Scientist: The target is hypoxanthine DNA glycosylase from Methanosarcina acetivorans: MIKRGFPAVLDENTEILILGSLPSDESIRKQQYYGNPGNDFWRLVGHAIGENLQDMAYEKKLKTLKHNRIGLWDVFKAGSREGSQDSKIGDEEINDFSGLKEMVPKLRLICFNGRKAGEYEPLLRGMGYETKVLPSSSGANRRFSKNRESEWEAVFRH

The starting design is a 65-residue minibinder: MKTPEEIEKEVLKEFAEFLKETGGDLRKALKKLAKWVKEQGDDPEAKKVFRELLKNFGIKEEDLQ

This is the structural model for those sequences.
């Protein structure tokens, strides 16, 4: 089954854009970025910016990200996936990033959440952006990434 | 007639497809893109975008052989 990603959450003040790969089935059902309760995204970002994002209503989560000049999107516009694992994404269609300069003129850093999204780091680096691949926020990665919290925290320094 | 923006979009789309085909192998993807640009008739705007990509990676065109 082909699944579609969400519209970008960003504005003209966005300085950091976080790109995932494709929403999980739970996120699609909820129509929320990182809606799977097992995903650590909201906890990791919340800790890094000093906000209790995990416990906020979704609309407030988005407002808080924008206030902190943080945007959300995904590398894939569409794709097929079995379950929620990035390694099982196929038939992928990539979002169009050519308009980023107009949409987010203050953007200074693009982060890729996990290795599947990170395979496309050269696309954004080729466009001239500074980039970083972060250890996945997936709960499945919790035991395998010793430095995950510090790497996520370092992105939001200053 | 295609605008520079439309040509840039096409070149970036092809680059992304070649990255997909090569599993993220940058040099292989850039070699495929160079071939594609030639196959499009060496359009000056497409070459400009391709050279901008190389510049942003610090790669010289002669080093892609």
């Amino acid at each position: 089954m082909i699944k579609r990603g969400f519209p970008a959450v960003l504005d003209e003040n966005t300085e950091i854009l976080i790109l995932g790969s494709l929403p999980s089935d739970e996120s699609i059902r909820k129509q929320q970025y990182y809606g799977n309760p097992g995903n650590d995204f909201w906890r990791l970002v919340g800790h890094a910016i000093g906000e209790n994002l995990q416990d906020m209503a979704y609309e407030k989560k988005l407002k808080t990200l924008k206030h902190n000049r943080i945007g959300l999107w995904d590398v894939f516009k569409a794709g097929s996936r079995e379950g929620s694992q990035d390694s099982k994404i196929g038939d992928e269609e990539i979002n169009d990033f050519s308009g980023l300069k107009e949409m987010v003129p203050k953007l200074r850093l693009i982060c890729f959440n996990g290795r599947k999204a990170g395979e496309y780091e050269p696309l954004l680096r080729g466009m001239g952006y500074e980039t970083k691949v972060l250890p996945s926020s997936s709960g499945a990665n919790r035991r395998f990434s010793k430095n995950r919290e510090s790497e996520w925290e370092a992105v939001f320094r200053h | 007639m295609k605008t520079p923006e439309e040509i840039e979009k096409e070149v970036l789309k092809e680059f992304a497809e070649f990255l997909k085909e090569t599993g993220g192998d940058l040099r292989k993807a850039l070699k495929k893109l160079a071939k594609w640009v030639k196959e499009q008739g060496d359009d000056p705007e497409a070459k400009k975008v391709f050279r901008e990509l190389l510049k942003n990676f610090g790669i010289k065109e002669e080093d892609l052989q």

Where do they meet?

Colleague: Every structure and outcome here is a prediction, not a measurement. The site centres on a mostly nonpolar helical patch of the target: Y120, P122, L123, R125, G126 and M127. The binder covers it with L12, F15, A16 and L19 from helix 1, and L53, N56 and F57 from helix 3. At the edge, binder K9 and K20 reach target loop residues D96 and E92, respectively.

Scientist: Does N56→D in the binder improve complementarity with the target?

Colleague: No, predicted binding worsens greatly. N56 hydrogen-bonds to the backbone of target G126, whereas the mutant has no reliable placement. Aspartate cannot donate a hydrogen bond as asparagine does, which may explain the loss.

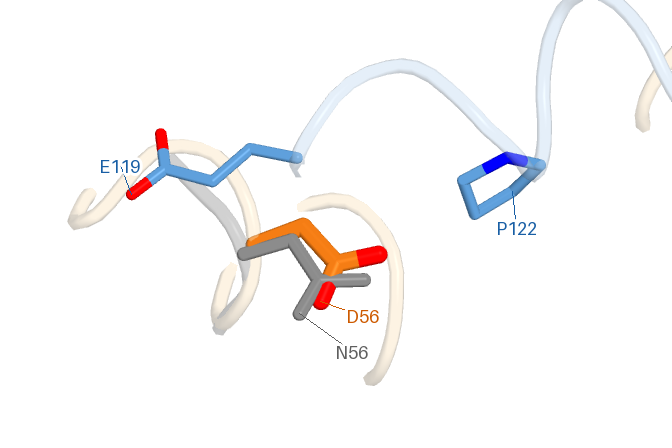
N56→D, with the old binder overlaid on the new pose, the old side chain gray, the new orange, and target E119 and P122 blue. These views use one predicted model apiece and draw its polar contacts as dashes; some don't hold up in repeat predictions, and the text doesn't count them.

Scientist: Does K9→E with N56→S leave binding unchanged?

Colleague: No, computed binding drops sharply, and the docking becomes uncertain. Glutamate would repel target D96, the salt-bridge partner of K9, and serine may be too short to reach target G126. Either edit could be responsible.

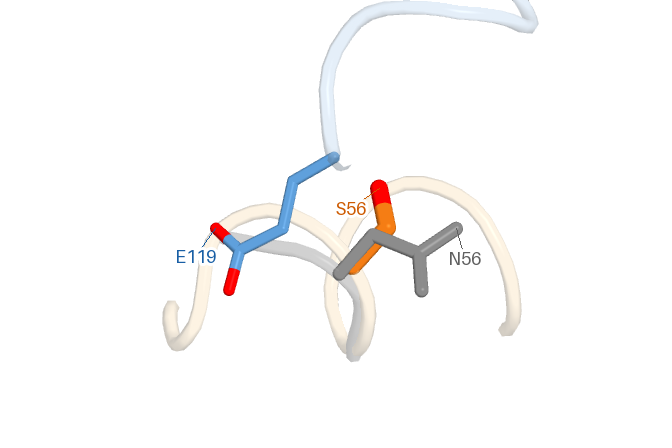
N56→S and target E119, with the old binder overlaid on the new pose.

Scientist: Is L19→F likely to harm binding?

Colleague: Yes, it is predicted to be harmful. Leucine rests against target P122 and L123; phenylalanine trades L123 for Y120. Binder L12 also loses L123, and the salt bridges rearrange, so the ring may shift helix 1.

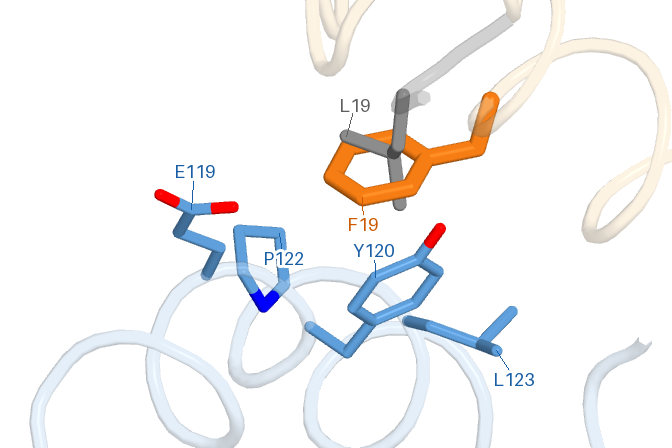
L19→F with target E119, Y120, P122 and L123.

Scientist: Assess whether F15→V with L53→R damages binding.

Colleague: It does; modelled binding suffers badly, with no dependable pose. Valine probably covers less of target P122 and L123, while arginine brings bulk and charge to where leucine meets target G126. Their effects can't be separated.

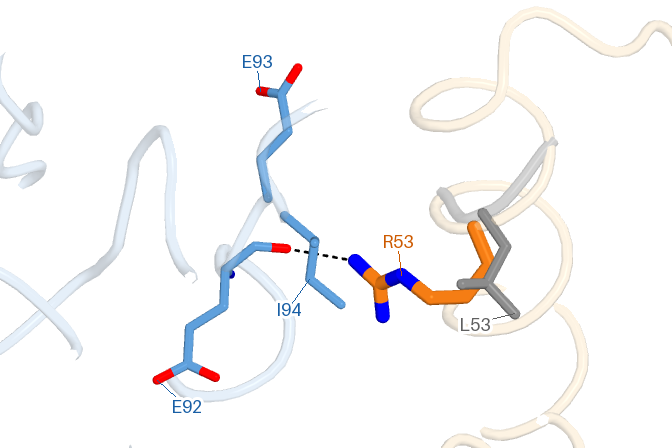
L53→R and target E92, E93 and I94, with the old binder overlaid on the new pose.

Scientist: Does E5→K make the surfaces more complementary?

Colleague: Yes, predicted binding improves slightly. E5, on helix 1, has no lasting partner. Lysine forms a salt bridge with target E102 and a hydrogen bond to the backbone of target S98, so positive charge seems to suit this acidic edge. This is now the best design so far.

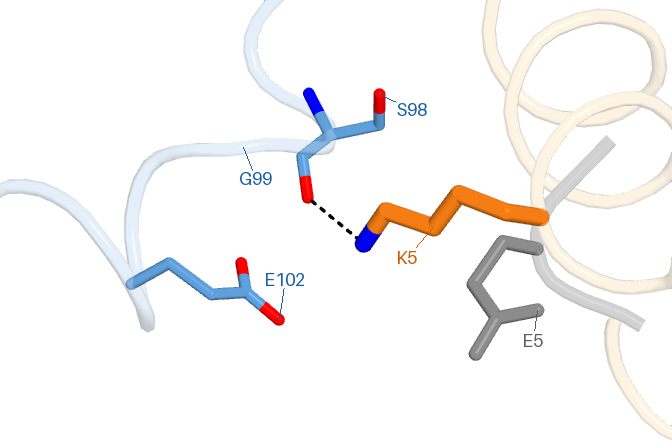
E5→K with target S98, G99 and E102.

Scientist: On that design, does L12→N with L53→I leave binding as it is?

Colleague: No, expected binding falls steeply, and no clear pose emerges. L12 lies against target S98, L123 and M127, a largely greasy surface that asparagine may cover poorly. Isoleucine is the milder change chemically, but this pair alone can't assign blame.

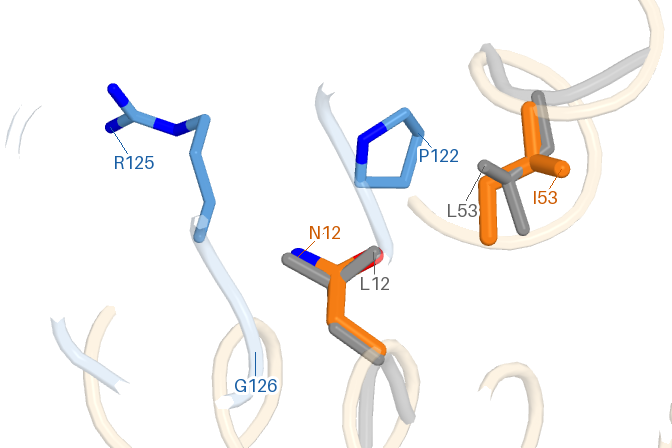
L12→N and L53→I with target P122, R125 and G126, the old binder overlaid on the new pose.

Scientist: Is L12→V with L53→S likely to be harmful?

Colleague: Yes, predicted binding is weaker. Valine keeps target L123 and M127 but loses S98, and binder K5 loses its hydrogen bond there too. Serine adds a hydrogen bond to the backbone of target G126, apparently too little to offset smaller side chains.

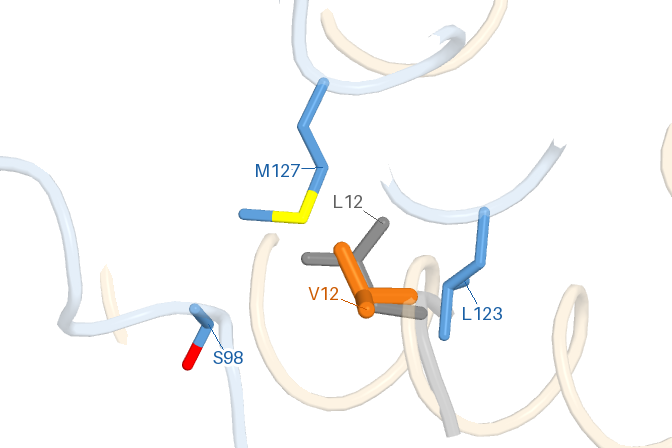
L12→V with target S98, L123 and M127.

Scientist: Assess whether L12→N alone damages binding.

Colleague: It does; computed binding suffers severely, and the binder's position is unresolved. This edit is therefore enough to account for the earlier loss alongside L53→I. This version of the interface seems to depend on nonpolar packing at position 12.

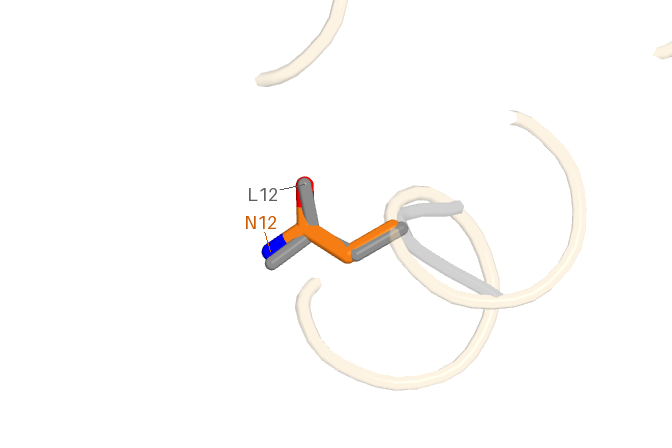
L12→N, with the old binder overlaid on the new pose and no target residue near enough to draw.

Scientist: Does F15→E with L53→H improve the fit?

Colleague: No, modelled binding is far worse, without a trustworthy pose. Burying glutamate where F15 meets target P122 and L123 should be costly, though histidine beside target G126 may contribute.

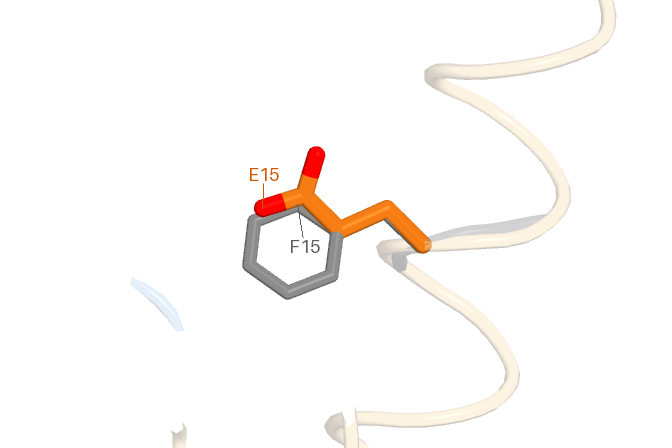
F15→E, with the old binder overlaid on the new pose and no target residue near enough to draw.

Scientist: Is binding unchanged by E17→H?

Colleague: No, predicted binding goes up. E17, on helix 1, only grazes target E92, and histidine makes no persistent contact, so contacts don't explain the gain. Removing a negative charge near E92 might help. H17 joins K5 in the best design so far.

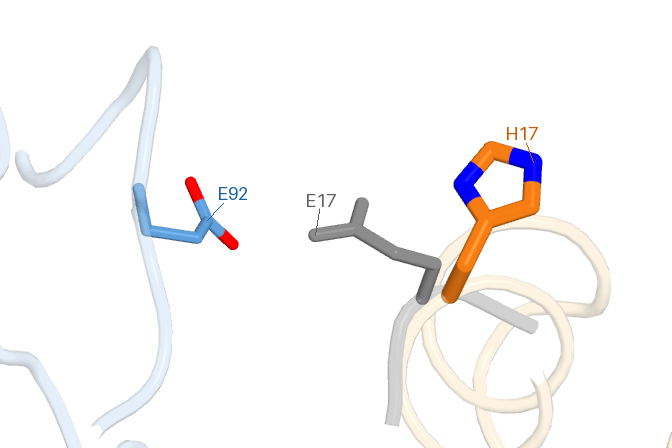
E17→H with target E92.

Scientist: Is L53→I by itself likely to hurt?

Colleague: No, it is predicted to be beneficial, and it is kept. Both side chains sit against target G126, but binder A16 now regains contact with target L123. Glycine leaves the target backbone exposed, and isoleucine's branching may seat the binder better there.

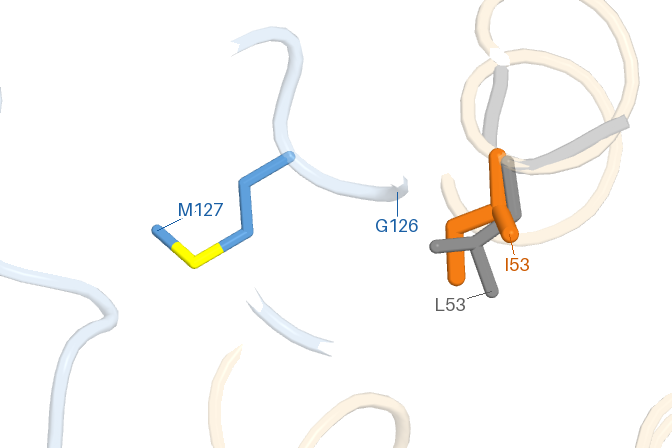
L53→I with target G126 and M127.

Scientist: Assess whether R27→F with F57→L damages binding.

Colleague: It doesn't; computed binding improves slightly, and both edits carry forward. Position 27, on helix 2, has no stable target contact either way. L57 still meets target P122, R125 and G126, while binder L19 gains target Y120 and binder L26 gains P122. A smaller residue may allow a closer approach, but neither edit is isolated.

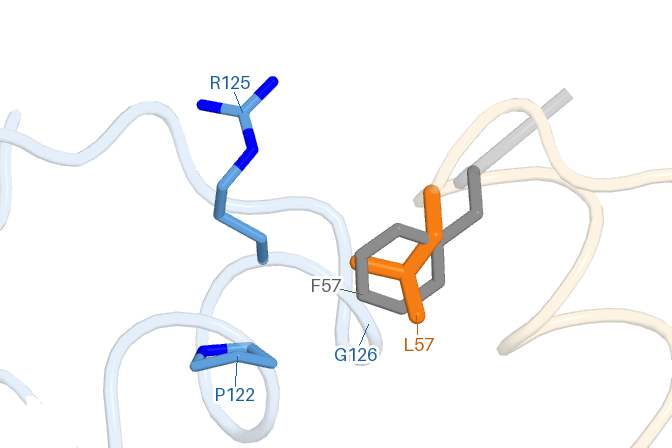
F57→L with target P122, R125 and G126.

Scientist: Does L19→Y with L57→N improve complementarity?

Colleague: Yes, expected binding improves a little, and both are retained. Tyrosine keeps leucine's contacts and hydrogen-bonds to the backbone of target E119, which phenylalanine's side chain cannot do. N57 gives up packing on target R125 and G126 but hydrogen-bonds to the backbone of P122. Salt bridges along helix 1 also reshuffle, so the credit belongs to the pair.

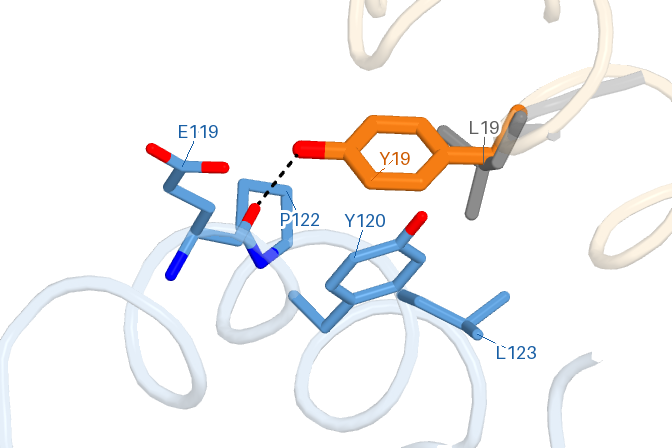
L19→Y and target E119, Y120, P122 and L123, with the old binder overlaid on the new pose.

Scientist: Does Y19→W with N56→Q leave binding unchanged?

Colleague: No, predicted binding goes far down. Tryptophan loses the bond to target E119 and contact with L123. Glutamine loses the bond to target G126 and lies against R125 and G128 instead. Binder E8 and K9 lose salt bridges too. Both replacements can donate hydrogen bonds, but their reach probably doesn't suit these backbone partners.

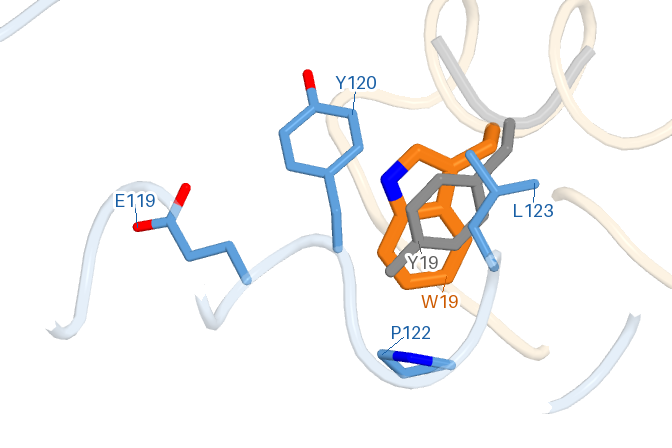
Y19→W with target E119, Y120, P122 and L123.

Scientist: Is L12→N with G24→E likely to be harmful?

Colleague: No, this mutant is predicted to be slightly better, and both edits stay. N12 keeps target M127 and loses S98. Binder loop position 24, previously without a steady partner, now packs against and hydrogen-bonds to target Y120, despite the like charge of target E119 nearby. That may compensate for N12. Also, L12 is already off target L123 in the parent design, so leucine may matter less than it does in the earlier mutants.

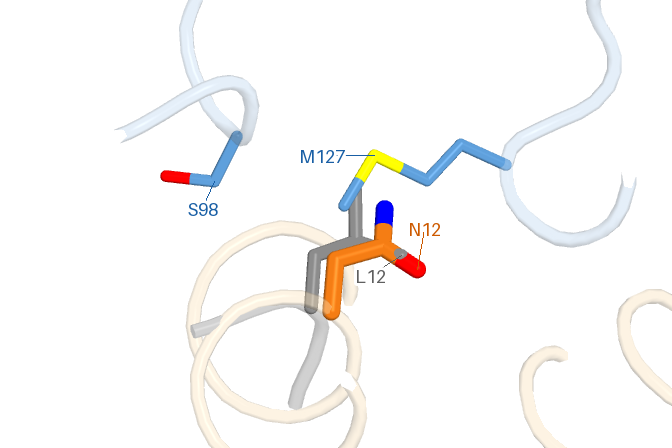
L12→N with target S98 and M127.

Scientist: Which design is best overall?

Colleague: That one, with far better predicted binding than the start. It carries E5→K, L12→N, E17→H, L19→Y, G24→E, R27→F, L53→I and F57→N: MKTPKEIEKEVNKEFAHFYKETGEDLFKALKKLAKWVKEQGDDPEAKKVFREILKNNGIKEEDLQ

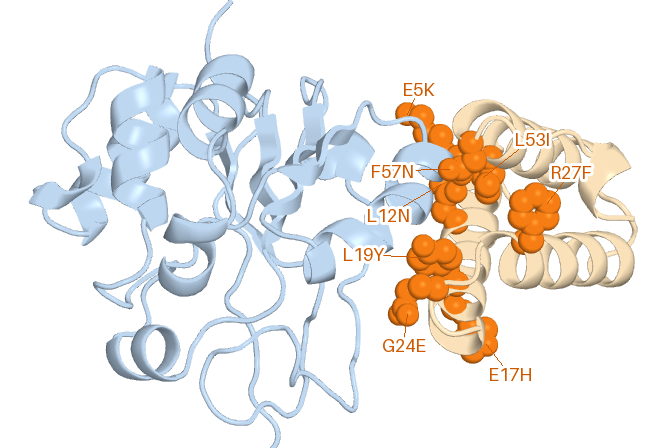
The final complex, with the target pale blue, the binder pale orange and side chains that differ from the start as orange spheres.

Scientist: So what does this target want from a binder?

Colleague: The predictions favor nonpolar cover for target P122, L123 and G126, supplied by binder F15, A16, L26 and I53. Around that, they favor hydrogen-bond donors sized to reach the target backbone: binder Y19 to E119, K20 to E92, N56 to G126 and N57 to P122. At the rim, binder E8 and K13 pair with the opposite charges of target K101 and D96, and binder E24 reaches target Y120. Lysine at binder position 5 and histidine at 17 each fare better than glutamate.

They disfavor replacing binder N56, or putting phenylalanine at 19. On the weaker evidence of paired edits, avoid glutamate at 9, valine or glutamate at 15, tryptophan at 19, and polar or charged residues at 53. Leucine is the safer choice at 12, where asparagine is tolerated only alongside added contacts elsewhere.